Reading a minibinder's interface with a plant PALP domain

The target is a tryptophan synthase beta chain-like PALP domain-containing protein from Pentapetalae, a group of flowering plants; the sequence used may be only one domain of it. Its binding site is mostly helical, with loops alongside.

Target sequence: MEVNKEKGAFKFRGACNAIFSLDDQQAAKGVVTHSSGNHAAALALAAKLRGITSYIVIPKNAPQCKVQHVVRYGGQVIWSETTIKSREETATTVQQETGAALINPYNDGRIIRVPYPWSF

Starting binder, 69 residues: QNSLADAADLARLRALMDELFDLVEDLEDNGDYMSGGEEDRLMDEILPVVDRIQAVRRRMRRRRRARQQ

Co-folded model of the target and the binder:
Amino acid sequence: MEVNKEKGAFKFRGACNAIFSLDDQQAAKGVVTHSSGNHAAALALAAKLRGITSYIVIPKNAPQCKVQHVVRYGGQVIWSETTIKSREETATTVQQETGAALINPYNDGRIIRVPYPWSF
Amino acid sequence: QNSLADAADLARLRALMDELFDLVEDLEDNGDYMSGGEEDRLMDEILPVVDRIQAVRRRMRRRRRARQQ
């Protein structure tokens, strides 16, 4: 009996919801995040799926393997210093210069569903 | 005629998305147990599925545009 089973891929499902909810004009300008780790990779992959640019702010001390995963999914690496303030300021600068949507894939994974017939 | 092709493409897209979610779930749930090489191999499985999804989506968009002309 799977009494407490939860849906997986929460970060990617949230990223897909955010990415595919953008209208075409906003999507054409891309997306930016300063989230780290698995959120950054999930956003880059979702952006690749829609075919739009993702700007991924990464602190300069990030593990190389995490940077490589972002790059493999087509994310554009934007370097920041190691503080949260620096990451947030860098993301804001990208947003101002490109018009990209700042994405924070905040989700309750228990109720998140990828829209079944989204953006074809 | 074109509605049959759309239905077939939608079914394929659903199957490909289901496969993609399973692969990404594996990555998100099991990353603590994977070496960098194991993660790279899983990403090698993920990216071709993304490519196939993109190809189906392009085909559907082309068909839609042809109907609008």
């Amino acid at each position: 009996m799977e009494v407490n089973k939860e849906k997986g891929a929460f970060k990617f499902r949230g990223a897909c919801n955010a990415i595919f909810s953008l209208d075409d004009q906003q999507a054409a300008k891309g997306v930016v995040t300063h989230s780290s780790g698995n959120h950054a990779a999930a956003l880059a992959l979702a952006a690749k799926l829609r075919g739009i640019t993702s700007y991924i702010v990464i602190p300069k001390n990030a593990p190389q393997c995490k940077v490589q995963h972002v790059v493999r999914y087509g994310g554009q690496v934007i370097w920041s210093e190691t503080t949260i303030k620096s990451r947030e300021e860098t993301a804001t600068t990208v947003q101002q210069e490109t018009g990209a949507a700042l994405i924070n894939p905040y989700n309750d994974g228990r109720i998140i569903r990828v829209p079944y017939p989204w953006s074809f | 005629q074109n509605s049959l092709a759309d239905a077939a493409d939608l079914a394929r897209l659903r199957a490909l998305m289901d496969e993609l979610f399973d692969l990404v779930e594996d990555l998100e749930d099991n990353g603590d147990y994977m070496s960098g090489g194991e993660e790279d191999r899983l990403m090698d499985e993920i990216l071709p599925v993304v490519d196939r999804i993109q190809a189906v989506r392009r085909r559907m968009r082309r068909r839609r545009r042809a109907r609008q002309q």

The site offers greasy side chains (Phe12, Leu45, Leu49, Tyr73, Trp118), basic ones (Lys11, Arg13, Lys48, Arg72) and a loop at Gly8 and Ala9. The binder meets it with two helices. All structures and binding effects here, however plausible, are computed predictions rather than measurements. Each mutant is compared with the parent, the best design so far, and every change is in the binder.

What does D22A+Q54R do to the starting design? It scores level with the parent, which stays. Position 22 has no lasting target contact with either side chain. On the second helix, Arg54 keeps the hydrogen bond that glutamine makes to the target's Lys48 backbone and also leans against its Leu49. Both side chains are long hydrogen-bond donors, which may explain the easy exchange.

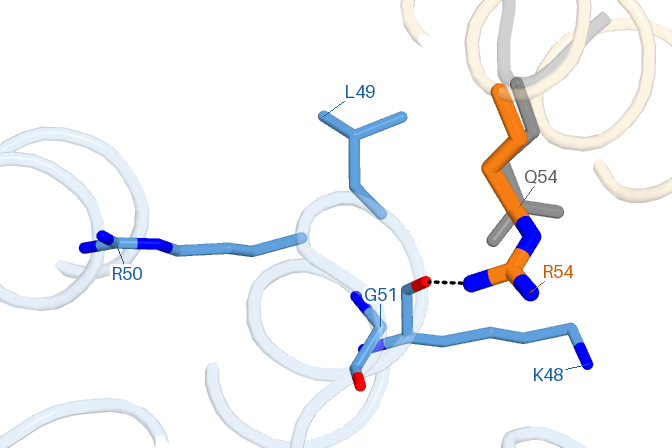
Q54R near target Lys48 and Leu49, with the old side chain gray, the new one orange and target residues blue. Here and below, any dashes link polar atoms that lie close in one sampled model; only those that persist from model to model count as bonds in the text.

How does E25L+I46L fare? It scores below the parent. On the first helix, Leu25 touches the target's Gly8 as glutamate does, and on the second, Leu46 meets the target's Leu45 as isoleucine does. Elsewhere, binder Met17 loses target Leu49 and binder Phe21 loses target Val114. The contacts at the changed positions do not explain the drop.

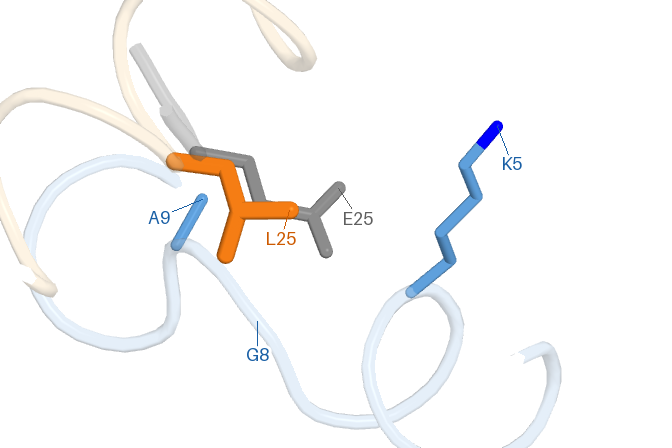
E25L beside target Gly8 and Ala9.

What about F21Y+D44N? The pair is predicted to be damaging. Tyr21, on the first helix, still lies against the target's Phe12 and Arg13, but trades Val114 for Pro115, whose backbone it hydrogen-bonds. On the second helix, Asn44 reduces a salt bridge with target Arg72 to a hydrogen bond. The lost charge could matter, as could the contacts that the first helix loses at the target's Gly8 and Ala9.

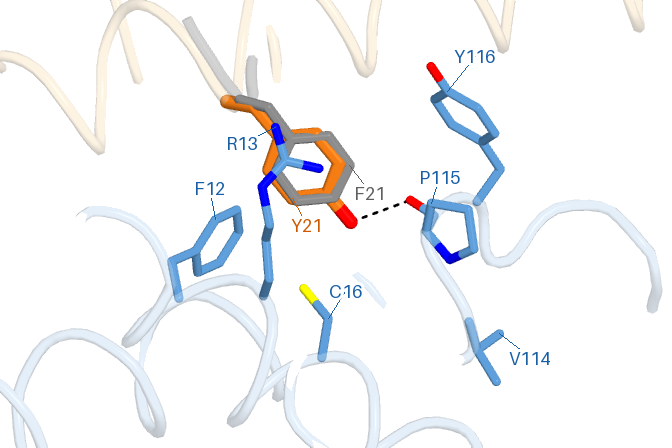
F21Y among target Phe12, Arg13, Val114 and Pro115.

Where does L20A+I46M land? Far below the parent. Binder Leu20 spans the target's Phe12 and Leu49, whereas the short alanine reaches only Leu49. Met46 leaves target Leu45 for Phe12, and the binder shifts, taking its Phe21 away from target Phe12 and Arg13. Shrinking one greasy side chain while reshaping another probably upsets the fit between the helices and this surface.

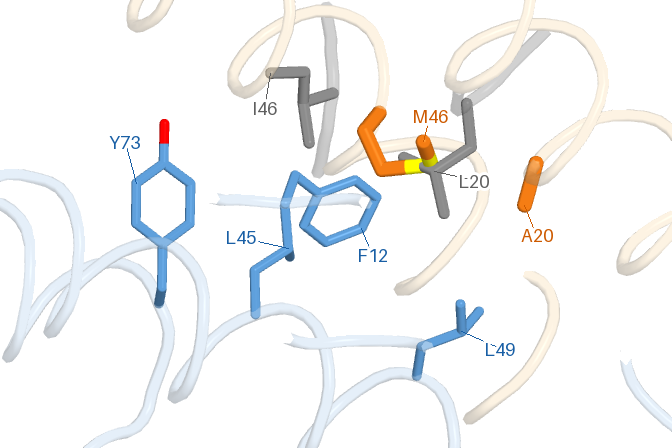
L20A and I46M with target Phe12, Leu45, Leu49 and Tyr73.

What follows from F21L+R64N? The pair is predicted to be tolerated, though the parent is kept. Leu21 retains the target's Phe12 and Arg13 while losing Val114, so an aromatic ring seems dispensable here. Asn64, late in the second helix, drops arginine's hydrogen bond to the target's Phe120 backbone at no evident net cost.

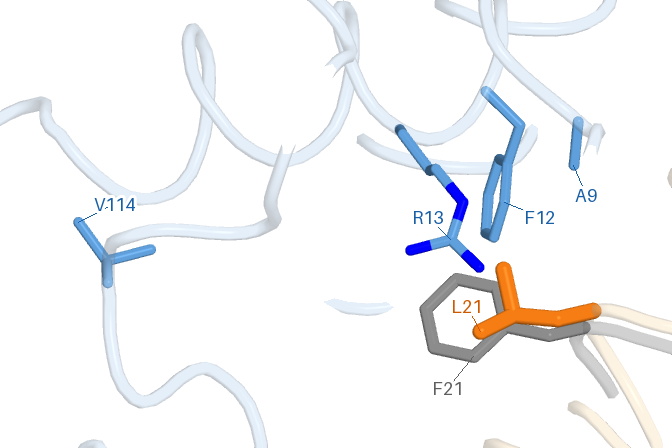
F21L near target Phe12, Arg13 and Val114.

How does E28F+Q54W compare? It is predicted to be highly damaging. Glu28, on the binder's first helix, hydrogen-bonds to the backbone of target Phe10, Lys11 and Phe12. A carboxylate suits such a site, since backbone NH groups at the start of a helix need acceptors. Phenylalanine cannot supply these bonds and instead touches target residues including Phe12, Asn38 and Ala42. Trp54 keeps its bond to the target's Lys48 backbone and adds contacts nearby, so the lost glutamate is the likelier culprit.

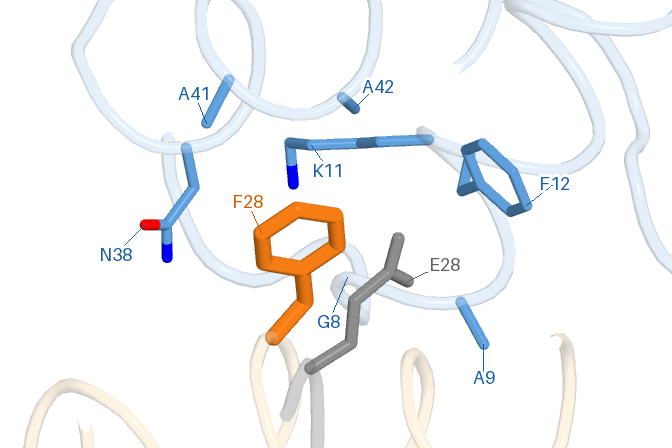
E28F among target Lys11, Phe12, Asn38 and Ala42.

And E28P+E39L? This mutant scores far below the parent, and its placement on the target is too uncertain to read contacts from. Proline removes the binder's Glu28 carboxylate and tends to distort helices. Leucine replaces the second-helix glutamate that rests against target His69. Either change could contribute.

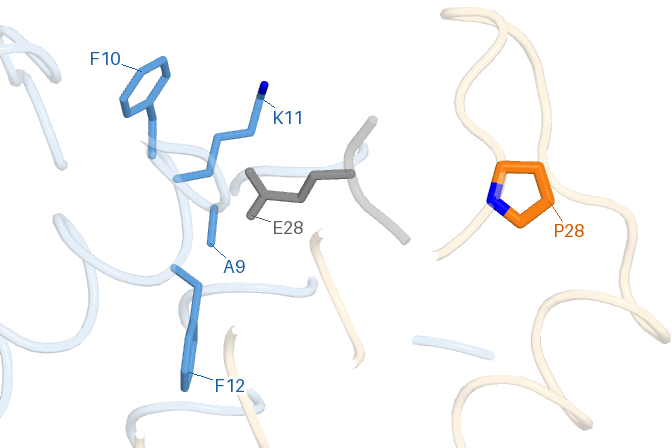
E28P, with the mutant overlaid on the parent's pose, beside target Ala9, Phe10, Lys11 and Phe12.

What happens with L10M+E28Q? It scores below the parent. Binder Leu10 only grazes target Phe120, and methionine finds no regular partner. Gln28 is nearly glutamate's shape, yet it loses the backbone hydrogen bonds and just touches the target's Gly8. This suggests that the site wants the negative charge as well as the reach.

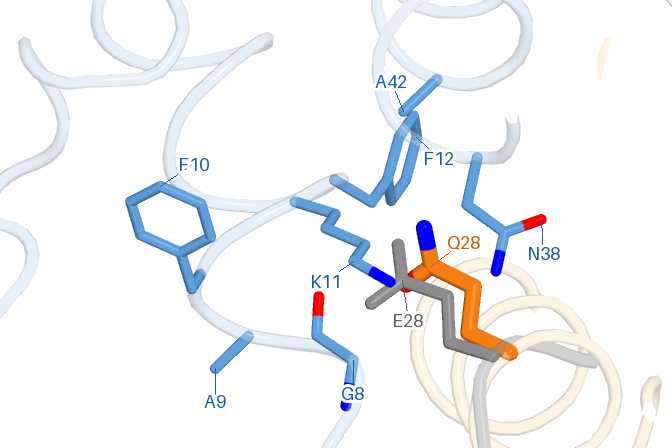
E28Q near target Gly8, Phe10, Lys11 and Phe12.

What is the effect of F21L+L47V? The prediction is a damaging one. Leu21 here keeps all of phenylalanine's partners. On the second helix, Leu47 reaches both Lys48 and Tyr73 of the target, while the shorter valine reaches only Tyr73. Since F21L is tolerated alongside R64N, suspicion falls on valine, which also suits helices less well.

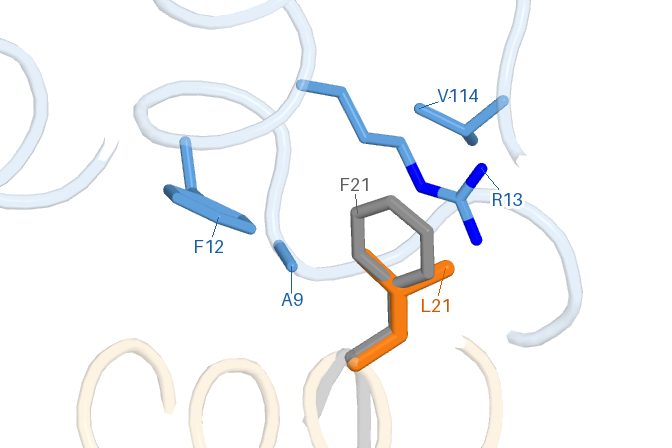
F21L with target Ala9, Phe12, Arg13 and Val114.

How does E28I+E39D turn out? It falls far below the parent. Ile28 touches the target's Asn38 but makes none of glutamate's backbone bonds, and binder Val24 and Glu25 lose their contacts with target Ala9 and Gly8. Asp39 forms a hydrogen bond to target His69, apparently too little to compensate. Again, the drop accompanies removal of the carboxylate at binder position 28.

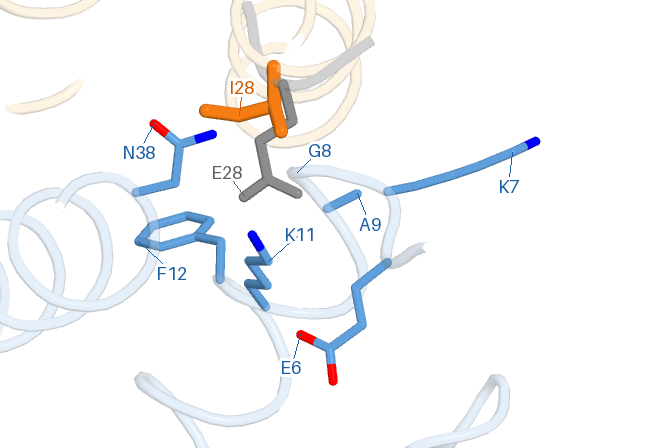
E28I near target Lys11, Phe12 and Asn38.

What comes of L13M+P48S? It is predicted to be advantageous and becomes the parent. Binder Leu13, on the first helix, has no consistent target contact, but the longer, flexible methionine settles against target Pro117 and Trp118, whose rings suit a greasy partner. Binder position 48 stays clear of the target, though replacing proline may regularize the second helix. The gain could come from either change.

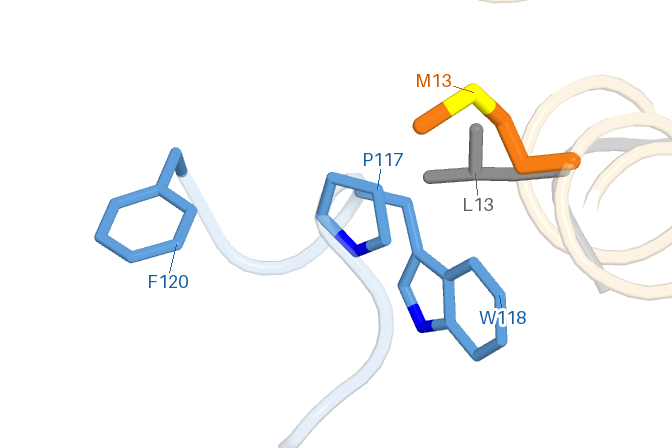
L13M beside target Pro117, Trp118 and Phe120.

How does the new parent take R14I+M43W? The mutant scores far below it. Ile14 touches target Trp118, as arginine does in this parent. Binder Met43, on the second helix, lies among the target's His69, Arg72 and Tyr73; tryptophan gives up His69, reaches Ala41 and hydrogen-bonds to Tyr73. A rigid double ring may fit here less well than a flexible chain, although the contacts alone do not account for so large a fall.

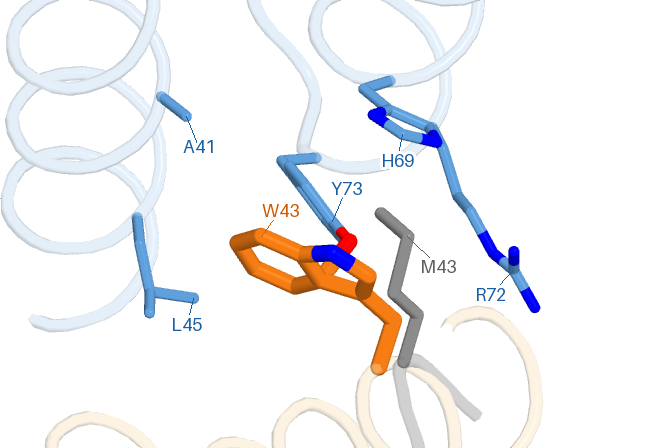
M43W among target Ala41, His69, Arg72 and Tyr73.

Where does L27M+R57Q stand? It scores above the parent and replaces it. Binder Leu27 only brushes target Tyr73, whereas methionine extends from the first helix to target His69. On the second helix, Arg57 bonds to the backbone of the target's Leu49 and Arg50; Gln57 instead rests against its Pro117 and bonds to that backbone. Binder Phe21 also gains target Ile112, and the backbone of binder Glu28 bonds to target Asn38. A snugger fit is plausible, but neither change can be credited alone.

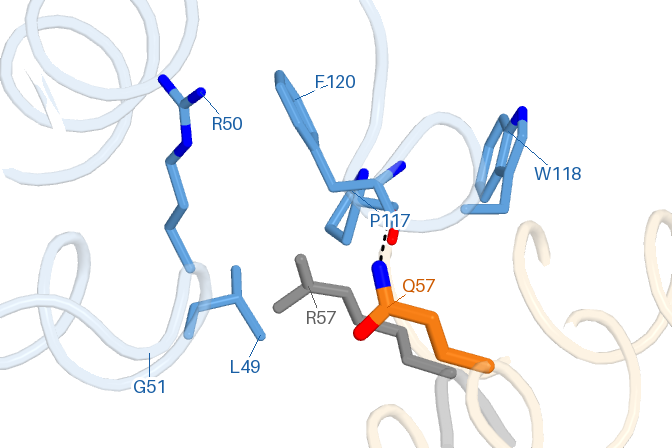
R57Q with target Leu49, Arg50 and Pro117.

What does R14M+I46W bring? It is predicted to be severely damaging. Binder Arg14 now hardly meets target Trp118, while Met14 contacts it along with Phe12 and Cys16. Trp46 keeps isoleucine's target partners, Leu45 and Tyr73, and adds Ala41. However, the binder moves, and its Met13 loses target Pro117 and Trp118. The new contacts seem to come at the expense of the old fit, perhaps because tryptophan needs too much room.

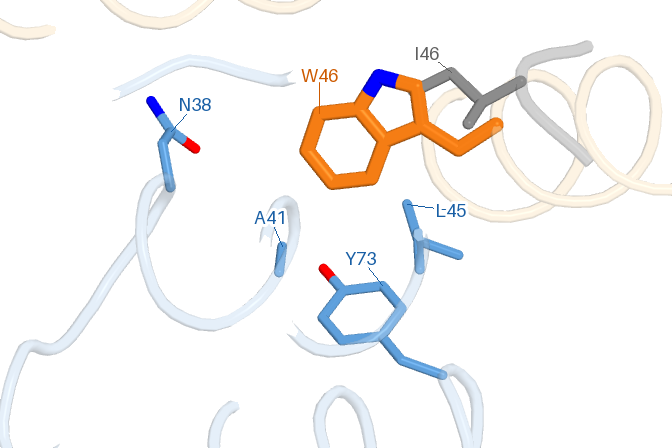
I46W beside target Ala41, Leu45 and Tyr73.

What about M13Y+E25P? It scores well below the parent, a large drop. Tyr13 keeps target Pro117 but loses Trp118. Binder Glu25 touches target Gly8 and Ala9, whereas proline only skims Ala9. The binder shifts, and its Glu28 loses the bond to the target's Phe10 backbone. Proline may bend the first helix close to that glutamate, though the bulkier tyrosine could share the blame.

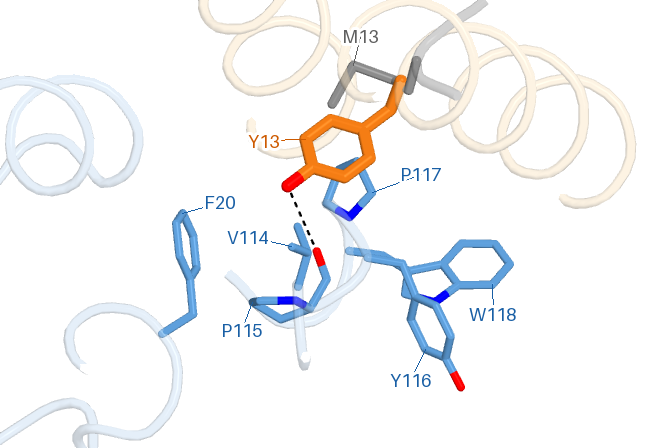
M13Y near target Pro117 and Trp118.

How does M17F+Q57M perform? It is predicted to be tolerated, and the parent remains. On the first helix, Phe17 meets the same target residues as methionine: Leu49, Pro117 and Trp118. This greasy patch appears to accept either shape. Met57 loses glutamine's bond to target Pro117 and only just reaches Leu49, so that bond looks optional.

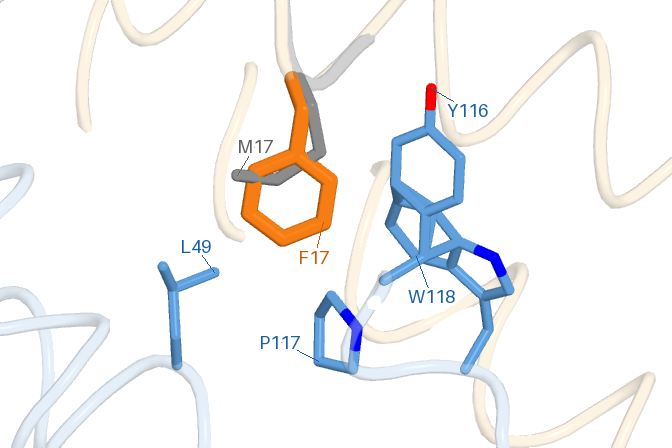
M17F among target Leu49, Pro117 and Trp118.

What happens on making D40N+Q57R? The mutant scores about even with the parent and is not carried forward. Asn40, on the second helix, loses aspartate's salt bridge to target Arg72. Arg57 leaves target Pro117 for the Leu49 backbone and Phe120. Restoring arginine brings no net loss here, which hints that L27M matters in the earlier gain, although D40N clouds the comparison.

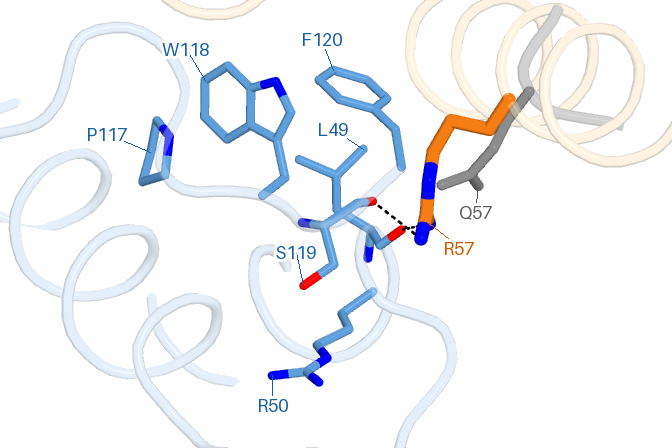
Q57R with target Leu49, Pro117 and Phe120.

And M13V+I53F? This pair is predicted to be tolerated, leaving the parent in place. The smaller Val13 holds target Trp118 but lets go of Pro117. On the second helix, Phe53 touches target Leu49 just as isoleucine does. Both positions stay greasy, which may be enough, or the effects may offset each other.

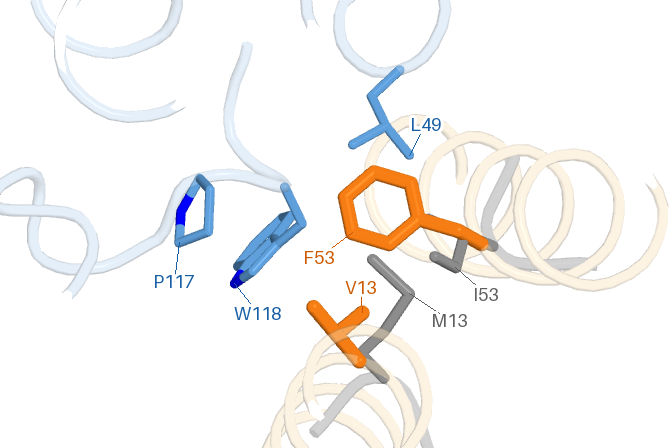
M13V and I53F near target Leu49, Pro117 and Trp118.

The best design overall carries L13M+L27M+P48S+R57Q. It scores far above the starting design, and its interface is modelled with confidence.

Final sequence: QNSLADAADLARMRALMDELFDLVEDMEDNGDYMSGGEEDRLMDEILSVVDRIQAVQRRMRRRRRARQQ

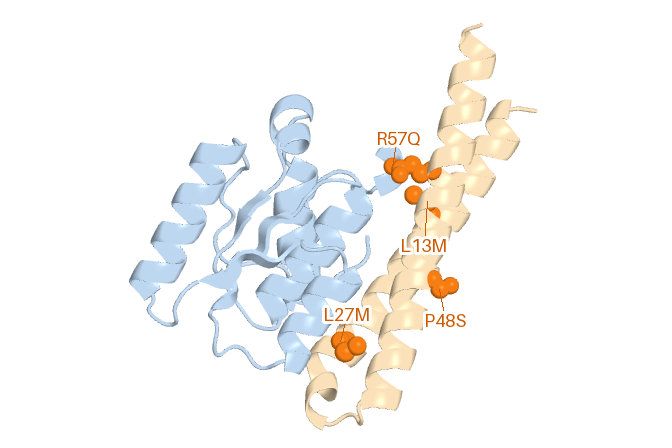
The final complex, with the target pale blue, the binder pale orange and side chains that differ from the start as orange spheres.

What, then, does this target want? The predictions most clearly favor glutamate at binder position 28, bonded to the backbone of target Phe10, Lys11 and Phe12. Every mutant that replaces it scores lower, even with glutamine, although each carries a second change.

They also favor a greasy core of moderate-sized side chains. Binder Leu20, Phe21 and Val24 gather around target Phe12, while binder Met43, Ile46, Leu47 and Val50 cover the target's Leu45, Lys48, Leu49 and Tyr73. Binder Met13 and Met17 meet target Pro117 and Trp118, and binder Met27 reaches target His69. Binder Asp40 and Asp44 complement target Arg72, though the charge at 40 appears expendable.

The predictions leave room for other greasy side chains at binder positions 13, 17, 21 and 53, and for variation at 22, 54, 57 and 64. With the caution that all changes come in pairs, they argue against proline at binder positions 25 and 28, tryptophan at 43, replacing Ile46, and shortening Leu20 or Leu47. Above all, they favor preserving the existing fit over adding contacts that displace it.